Designing an antibody Fv against a glutaredoxin

The target is a glutaredoxin from unclassified Candidatus Omnitrophota.

Target sequence (residues take no prefix): MPALTLYYRDTCPYCQKVLNHLKQANISVTMKNVETAPANREELITIGGKGQIPCLVIDGKALYESDGIVTWFKKNYKK

Starting Fv (heavy chain H: and light chain L:, each numbered sequentially): VH: QVQLQQSGAELAKPGASVNLSCKASGYTFKHYVMHWVKQRPGQGLEWIGYILPEYDKVSYNQQFKDKATLTADKSSSTAYMQLSRLTYEDSSVYYCAREEFTEDDSSLGMEVWGTGTTVTVSS VL: DVLMTQIPLSLPVSLGDQASISCRSSQNLLHSGGNYYLEWYLQKPGQSPKLLIYKASTRASGVPDRFSGSGSGTDFTLKISRVEAEDLGVYYCFQDFQRPFTFGSGTKLEIK

Predicted structure:
Amino acid sequence: MPALTLYYRDTCPYCQKVLNHLKQANISVTMKNVETAPANREELITIGGKGQIPCLVIDGKALYESDGIVTWFKKNYKK
Amino acid sequence: QVQLQQSGAELAKPGASVNLSCKASGYTFKHYVMHWVKQRPGQGLEWIGYILPEYDKVSYNQQFKDKATLTADKSSSTAYMQLSRLTYEDSSVYYCAREEFTEDDSSLGMEVWGTGTTVTVSS
Amino acid sequence: DVLMTQIPLSLPVSLGDQASISCRSSQNLLHSGGNYYLEWYLQKPGQSPKLLIYKASTRASGVPDRFSGSGSGTDFTLKISRVEAEDLGVYYCFQDFQRPFTFGSGTKLEIK
């Protein structure tokens, strides 16, 4: 499995879409909340070039957009 | 037309509880974050917390964690806030406000506000 | 907690004047490459607050061009190029960068 980190904020419905998918699929990844720890948003900007959330970082490469993230998990995440 | 209609004024005694409602119309209730905001008479605004009904996600300002309880009924498109163990300091106008998001940005602000509910705590 | 300081607390003006309201946050509200999590609201007497500006400088739908927001980091400004009677009320800045989300203390715009 590649290294996976999800950057998110709780108030964001698009973030909750991804989080709900992970919960339903029983998927555990590294989670970095930008709403409670602003340094996490600075990390995301360094990695992906923008602080947009949700963002899935896959082996250091940013994947934005909630539907794309859910699709990536459905297609690529092994158990 | 997007609207948030709040319940009527409440008069309560210290130590009691009240349940405030915020009925949404004109949009898909469960998809949007609903905030609650307090305003004491002649004072500024304080953020209480929010609920996202689709996922039953709730978050509170720590100052209100033991005071306010946020719930929602998706079938009636209504958000609720219960205020417990009332004191004179809870006398305020309470607003609900719907936040809008896009995927490119985290927030477009609280675009739609309810009419407010006045709570008066008096012995 | 992020403290939001507004100056002035009261701003008396004549109609047609330019008005300028300042909001300073105790923490930087920008992530590099991102947007500011800073909003401006107007509350007219007896009414609910109304969103004017989000992301520090973007006008909400239906807000007249005479309102403009600017600033960066910790210092933000709301300007009204020509004050009209309908602009009177209390202006609040608001940050939703970090919980708890916080409002400024308010600036009352009033006629002399």
């Amino acid at each position: 499995m590649p290294a996976l980190t999800l950057y998110y904020r709780d108030t964001c419905p698009y973030c909750q879409k991804v989080l709900n998918h992970l919960k339903q699929a029983n998927i555990s990844v590294t989670m970095k909340n930008v709403e409670t720890a602003p340094a996490n948003r600075e990390e995301l900007i360094t990695i992906g070039g923008k602080g947009q959330i949700p963002c899935l970082v896959i082996d250091g490469k940013a994947l934005y957009e909630s539907d794309g993230i859910v699709t990536w998990f459905k297609k690529n995440y092994k158990k | 037309q997007v609207q948030l209609q709040q319940s009527g004024a409440e008069l309560a005694k210290p130590g009691a509880s009240v349940n405030l409602s915020c009925k949404a119309s004109g949009y898909t209730f469960k998809h949007y974050v609903m905030h609650w905001v307090k305003q004491r008479p002649g004072q500024g605004l304080e953020w209480i917390g929010y609920i996202l009904p689709e996922y039953d996600k709730v978050s509170y300002n720590q100052q209100f964690k033991d005071k306010a309880t946020l719930t929602a009924d998706k079938s009636s498109s209504t958000a609720y806030m219960q205020l417990s163990r009332l004191t004179y300091e809870d006398s305020s106008v309470y607003y609900c406000a719907r936040e809008e998001f896009t995927e490119d940005d985290s927030s477009l602000g609280m675009e739609v506000w309810g009419t407010g509910t006045t709570v008066t705590v008096s012995s | 907690d992020v403290l939001m300081t507004q100056i002035p607390l009261s701003l008396p003006v004549s109609l047609g004047d330019q008005a300028s309201i300042s909001c300073r946050s105790s923490q930087n509200l920008l992530h590099s490459g991102g947007n500011y999590y800073l909003e401006w609201y107007l509350q007219k007497p007896g009414q609910s607050p109304k969103l004017l500006i989000y992301k520090a400088s973007t006008r909400a739908s239906g807000v007249p061009d005479r309102f403009s927001g600017s600033g960066s980091g910790t210092d933000f400004t709301l300007k009204i190029s020509r004050v009209e009677a309908e602009d009177l009320g209390v202006y609040y800045c608001f940050q939703d960068f970090q919980r708890p989300f916080t409002f400024g203390s308010g600036t009352k715009l009033e006629i002399k």

All structures and binding outcomes here are computed predictions, with no experiment behind them.

1. It seems from the prediction that the H:Y55F, L:Y37V variant binds far less strongly than the starting design, which is kept. Originally H:Y55 lies against Q16, K17 and N20, and L:Y37 hydrogen-bonds to R41. Valine cannot make that bond, but the variant has no reliable modelled placement, so the cause is uncertain.

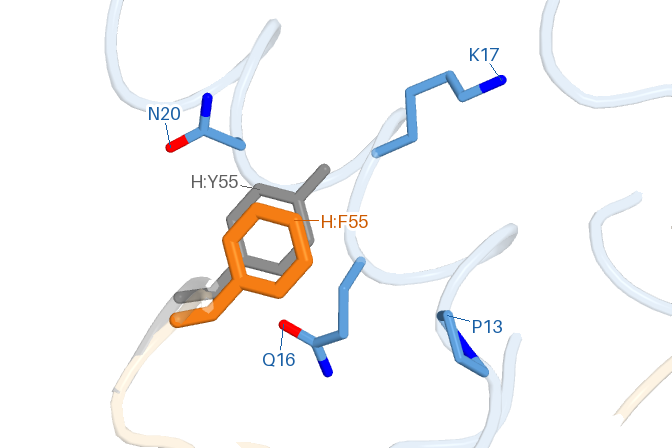
H:Y55F, with the old side chain gray, the new one orange, and target residues Q16, K17 and N20 blue. The close-ups each come from a single predicted structure, whose polar contacts are dashed; the discussion ignores those that don't recur across predictions.

2. The predicted binding verdict for H:E103D with L:Q98V is steady, so the starting design stays. The shorter aspartate gives up hydrogen bonds to Q52 and S66 and remains near the like-charged E65. Valine keeps the P38 contact and adds T36, perhaps offsetting the loss.

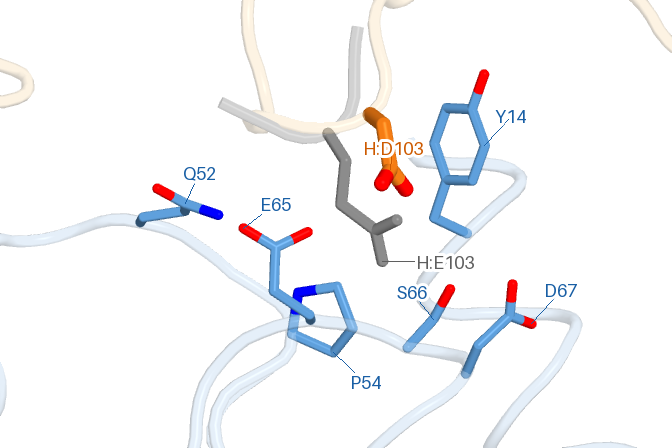
H:E103D beside Y14, Q52, E65 and S66.

3. For this binder, H:E103L with L:F97V greatly hinders predicted binding and is discarded. Leucine lacks the carboxylate that could bond to S66, and valine removes the ring that rests on P38. Either could matter, but the complex is too uncertain to show new contacts.

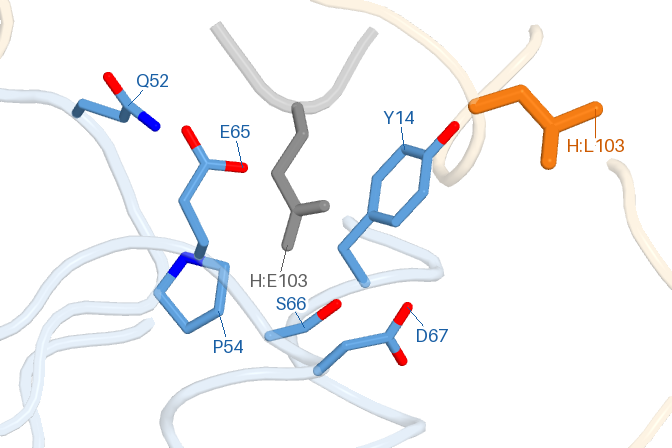
H:E103L laid onto the earlier design's pose, near Y14, E65 and S66.

4. Next come H:F101N and H:T102A: predicted binding worsens sharply, and neither is kept. H:F101 covers T11, C12 and P13, whereas H:T102 only grazes Y14. Replacing the nonpolar ring with a small amide is the likelier cause, though no dependable structure emerges.

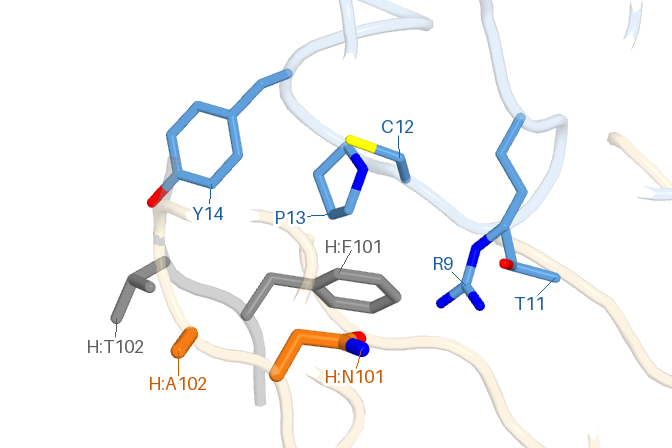
H:F101N and H:T102A beside T11, C12, P13 and Y14.

5. The L:H31L, L:F97Y variant appears in the model to bind more strongly, and becomes the best design so far. Histidine contacts P38, R41 and E42, hydrogen-bonding to the P38 backbone; leucine instead lies against R41 and I45, a plausible nonpolar fit along that helix. L:Y97 keeps a ring on P38. Neither substitution can be credited alone.

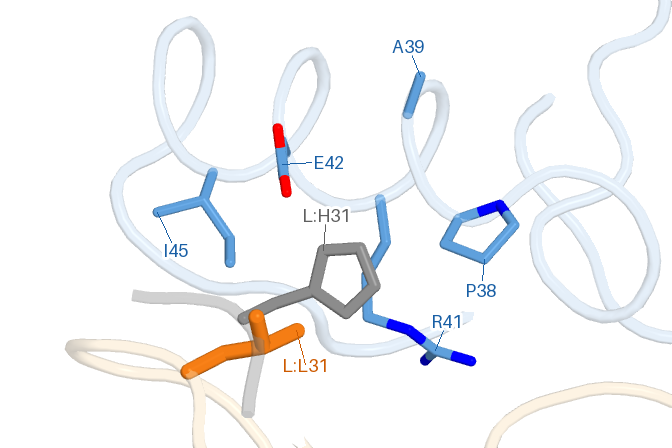
L:H31L beside P38, R41, E42 and I45.

6. For H:Y50K with H:T102L, the computed verdict is no real change, and neither is adopted. Lysine turns a hydrogen bond with E35 into a salt bridge but sits near the positive R9, and the salt bridges to D10 disappear. These effects may cancel. H:L102, like the threonine, hardly reaches Y14.

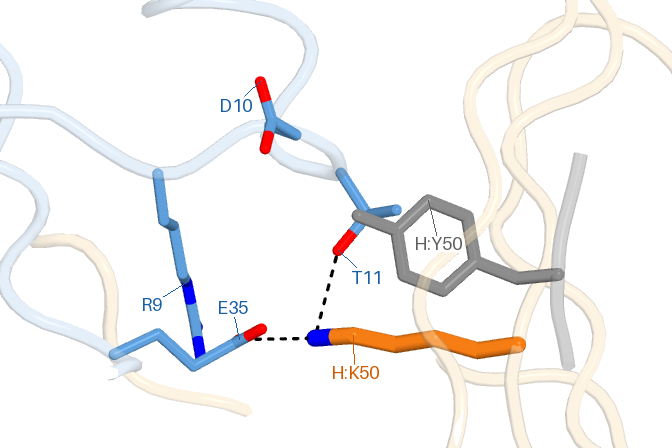
H:Y50K among R9, D10, T11 and E35.

7. Together, H:Y55M and H:K57L severely hinder predicted binding and are dropped. The tyrosine rests on Q16 and N20, and the lysine pairs with the negative D10, which leucine cannot do. Losing that pairing may contribute, but the model cannot place this variant reliably.

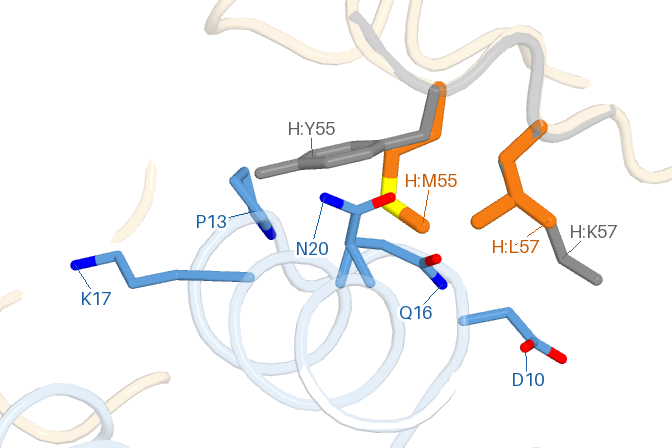
H:Y55M and H:K57L laid onto the earlier design's pose, near D10, Q16 and N20.

8. With H:L52Y and L:Y37L, predicted binding improves, and both are carried forward. H:Y52 contacts T11 where leucine met P13 and Q16, while L:L37 gives up the hydrogen bond to R41. Elsewhere L:Q27 gains contact with P38 and a hydrogen bond to E42, so the benefit may come from a resettled interface.

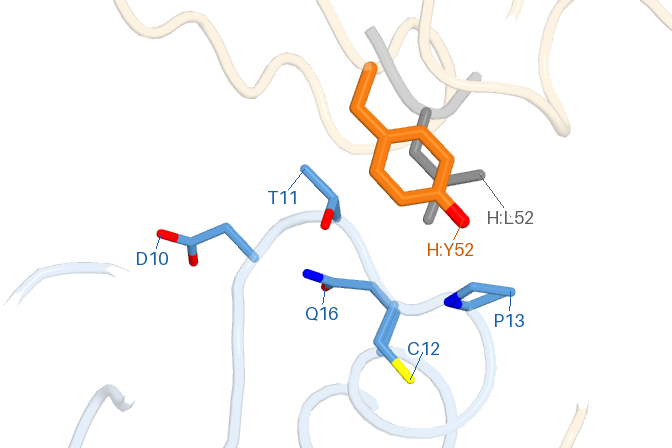
H:L52Y beside T11, P13 and Q16.

9. The H:E103D, L:R99L variant is predicted to bind less strongly than the best design so far and is set aside. Aspartate loosens the Y14 contact. Leucine preserves the backbone hydrogen bond with E35 but loses arginine's salt bridges to D10 and E35, suggesting that this acidic patch favors a positive partner.

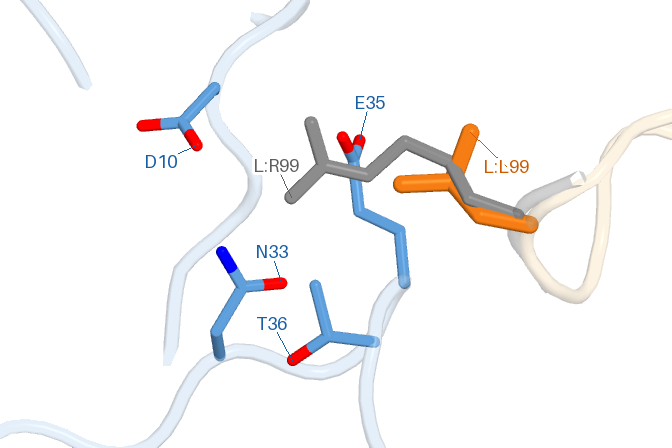
L:R99L beside D10, N33, E35 and T36.

10. The predicted verdict on H:E103D with L:Q98V, now in a different background, is improved, and both are kept. Valine spans T36, A37 and P38, where glutamine meets only P38. By this stage H:E103 contacts only Y14, so shortening it probably costs less than in variant 2.

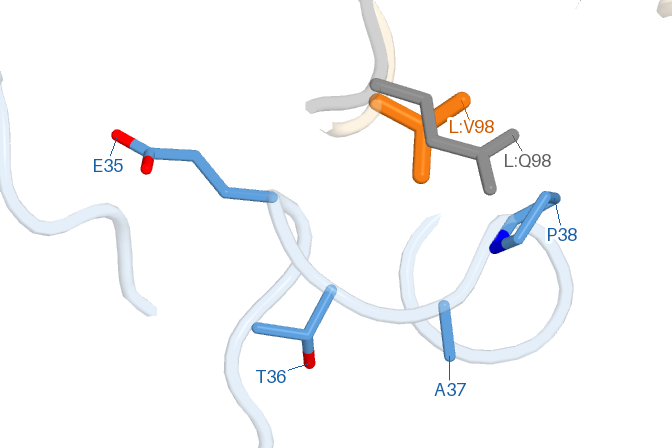
L:Q98V beside T36, A37 and P38.

11. In this binder, H:S106K with L:R99L strongly hinders modelled binding and is rejected. Neither H:S106 nor its replacement makes lasting contact with the target. Leucine again forfeits the salt bridges to D10 and E35, though the contacts do not explain why the fall is steeper than in variant 9.

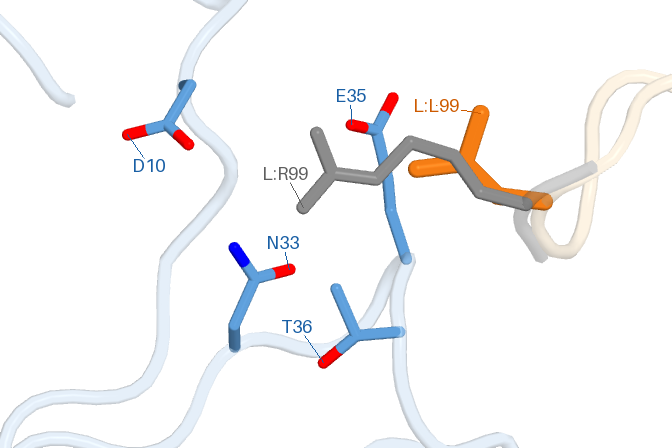
L:R99L with D10 and E35 nearby.

12. The next pair is H:Y50F and L:V98Y: predicted binding worsens greatly, and neither is retained. Without its hydroxyl, H:F50 keeps T11 but loses both packing and hydrogen bonding with E35. L:Y98 adds E35 to valine's contacts. The missing hydroxyl, the added bulk or both may be responsible.

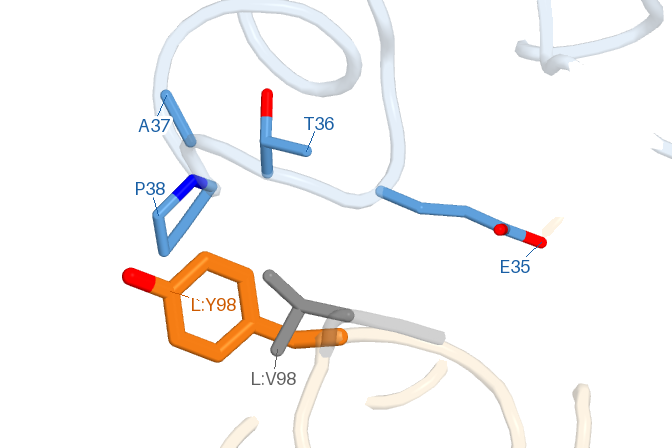
L:V98Y along E35, T36, A37 and P38.

13. It seems from the model that the H:Y55L, H:F101I variant binds far more weakly, so it is discarded. H:L55 still meets Q16, but H:I101 touches only P13, losing T11 and C12. The L:D96 hydrogen bond to R9 and the L:R99 bridge to D10 also go, suggesting a wider disturbance.

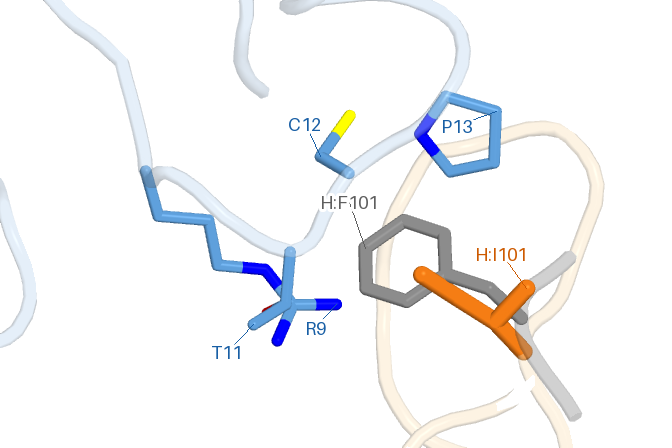
H:F101I beside R9, T11, C12 and P13.

14. For H:F101P with H:D105E, the computed verdict is worsened, and the pair is dropped. Glutamate extends the aspartate's I53 contact to C12 and Q52. That apparently fails to compensate for proline reaching only P13 and for L:R99 parting from D10.

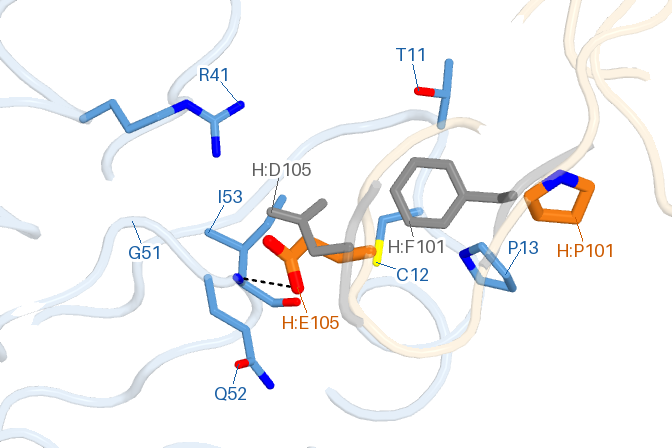
H:F101P and H:D105E among T11, C12, P13, Q52 and I53.

15. Combining H:F101L with H:D103S hinders predicted binding, so neither stays. Serine gains a backbone hydrogen bond to Y14, but leucine also retains only P13, and the same bonds to R9 and D10 vanish as in variant 13. Hydrophobicity alone seems a poor substitute for the broad ring.

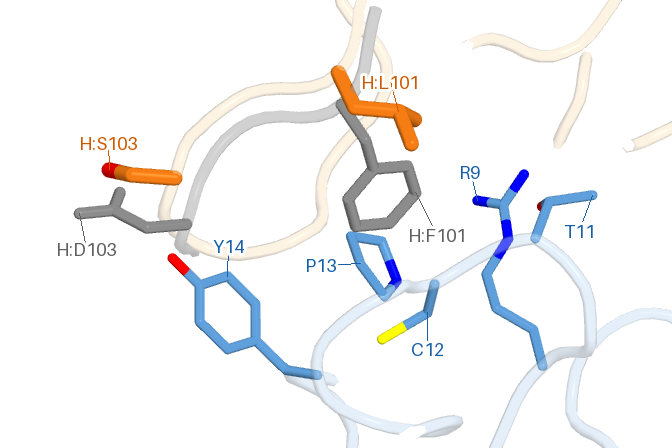
H:F101L and H:D103S beside T11, C12, P13 and Y14.

16. With the reversions L:L37Y and L:Y97F, predicted binding worsens, and they are not adopted. L:Y37 regains its hydrogen bond to R41, and L:F97 adds a backbone bond to R9. However, L:Q27 loses its bond to E42, L:L30 leaves I45, and L:L31 loses its backbone bond with G51. These neighboring contacts may be worth more.

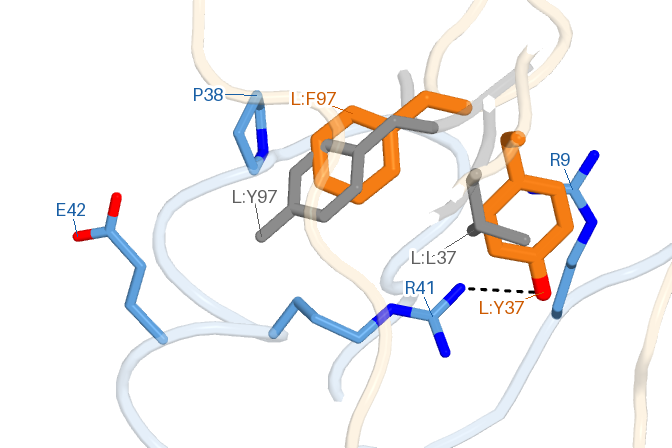
L:L37Y and L:Y97F beside R9, P38, R41 and E42.

17. The H:Y52Q, L:L31M variant is expected to bind less strongly than the best design so far and is set aside. Glutamine contacts Q16 instead of T11, while methionine preserves the backbone bond with G51. L:Q27 again loses its bond to E42, which may contribute.

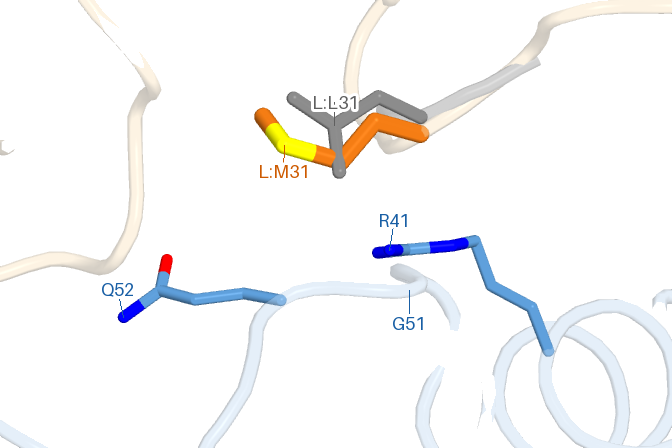
L:L31M beside R41, G51 and Q52.

18. The predicted verdict for H:Y52N with L:L37I is steady, so the best design so far stands. Asparagine leaves T11 and only brushes D10 and Q16, while isoleucine makes firmer contact with R41. A new hydrogen bond from H:Y55 to N20 and a salt bridge from L:D96 to R9 may balance the loss.

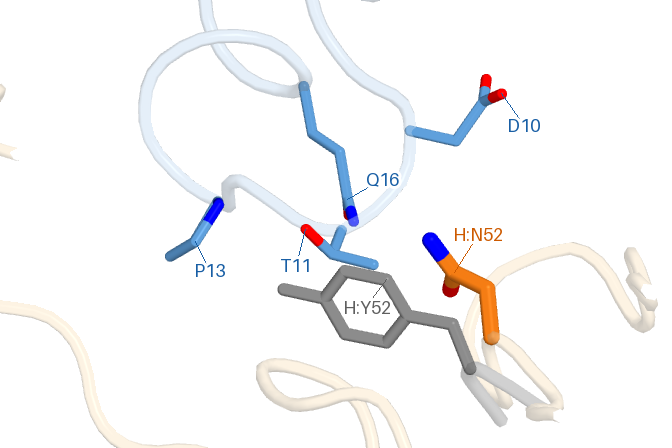
H:Y52N beside D10, T11, P13 and Q16.

The best design overall is variant 10, predicted to bind far better than the start. It carries H:L52Y, H:E103D, L:H31L, L:Y37L, L:F97Y and L:Q98V.

Final sequence: VH: QVQLQQSGAELAKPGASVNLSCKASGYTFKHYVMHWVKQRPGQGLEWIGYIYPEYDKVSYNQQFKDKATLTADKSSSTAYMQLSRLTYEDSSVYYCAREEFTDDDSSLGMEVWGTGTTVTVSS VL: DVLMTQIPLSLPVSLGDQASISCRSSQNLLLSGGNYLLEWYLQKPGQSPKLLIYKASTRASGVPDRFSGSGSGTDFTLKISRVEAEDLGVYYCFQDYVRPFTFGSGTKLEIK

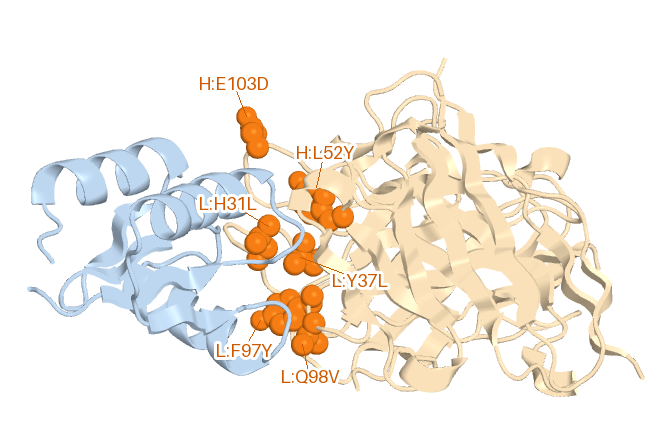
The final complex, with the target pale blue, the binder pale orange, and side chains that differ from the start as orange spheres.

The predictions favor a binder that covers T11, C12 and P13 with the aromatic H:F101 and meets the target's acids with complementary groups: positive H:K57 at D10, positive L:R99 at D10 and E35, and a hydrogen-bond donor such as H:Y50 at E35. They also favor compact, nonpolar L:V98 along T36 to P38 and the L:Y97 ring against P38 and R41. Aliphatic L:L31 and L:L37 accompany a light-chain loop that reaches E42, I45 and G51.

Changes to avoid are replacing the ring of H:F101, neutralizing L:R99 or H:K57, and removing the H:Y50 hydroxyl. H:Y55, against Q16, is also best left alone, since every variant that alters it is predicted to fare far worse. Because all substitutions come in pairs, these preferences are inferences, best supported where they recur, as at H:F101 and L:R99.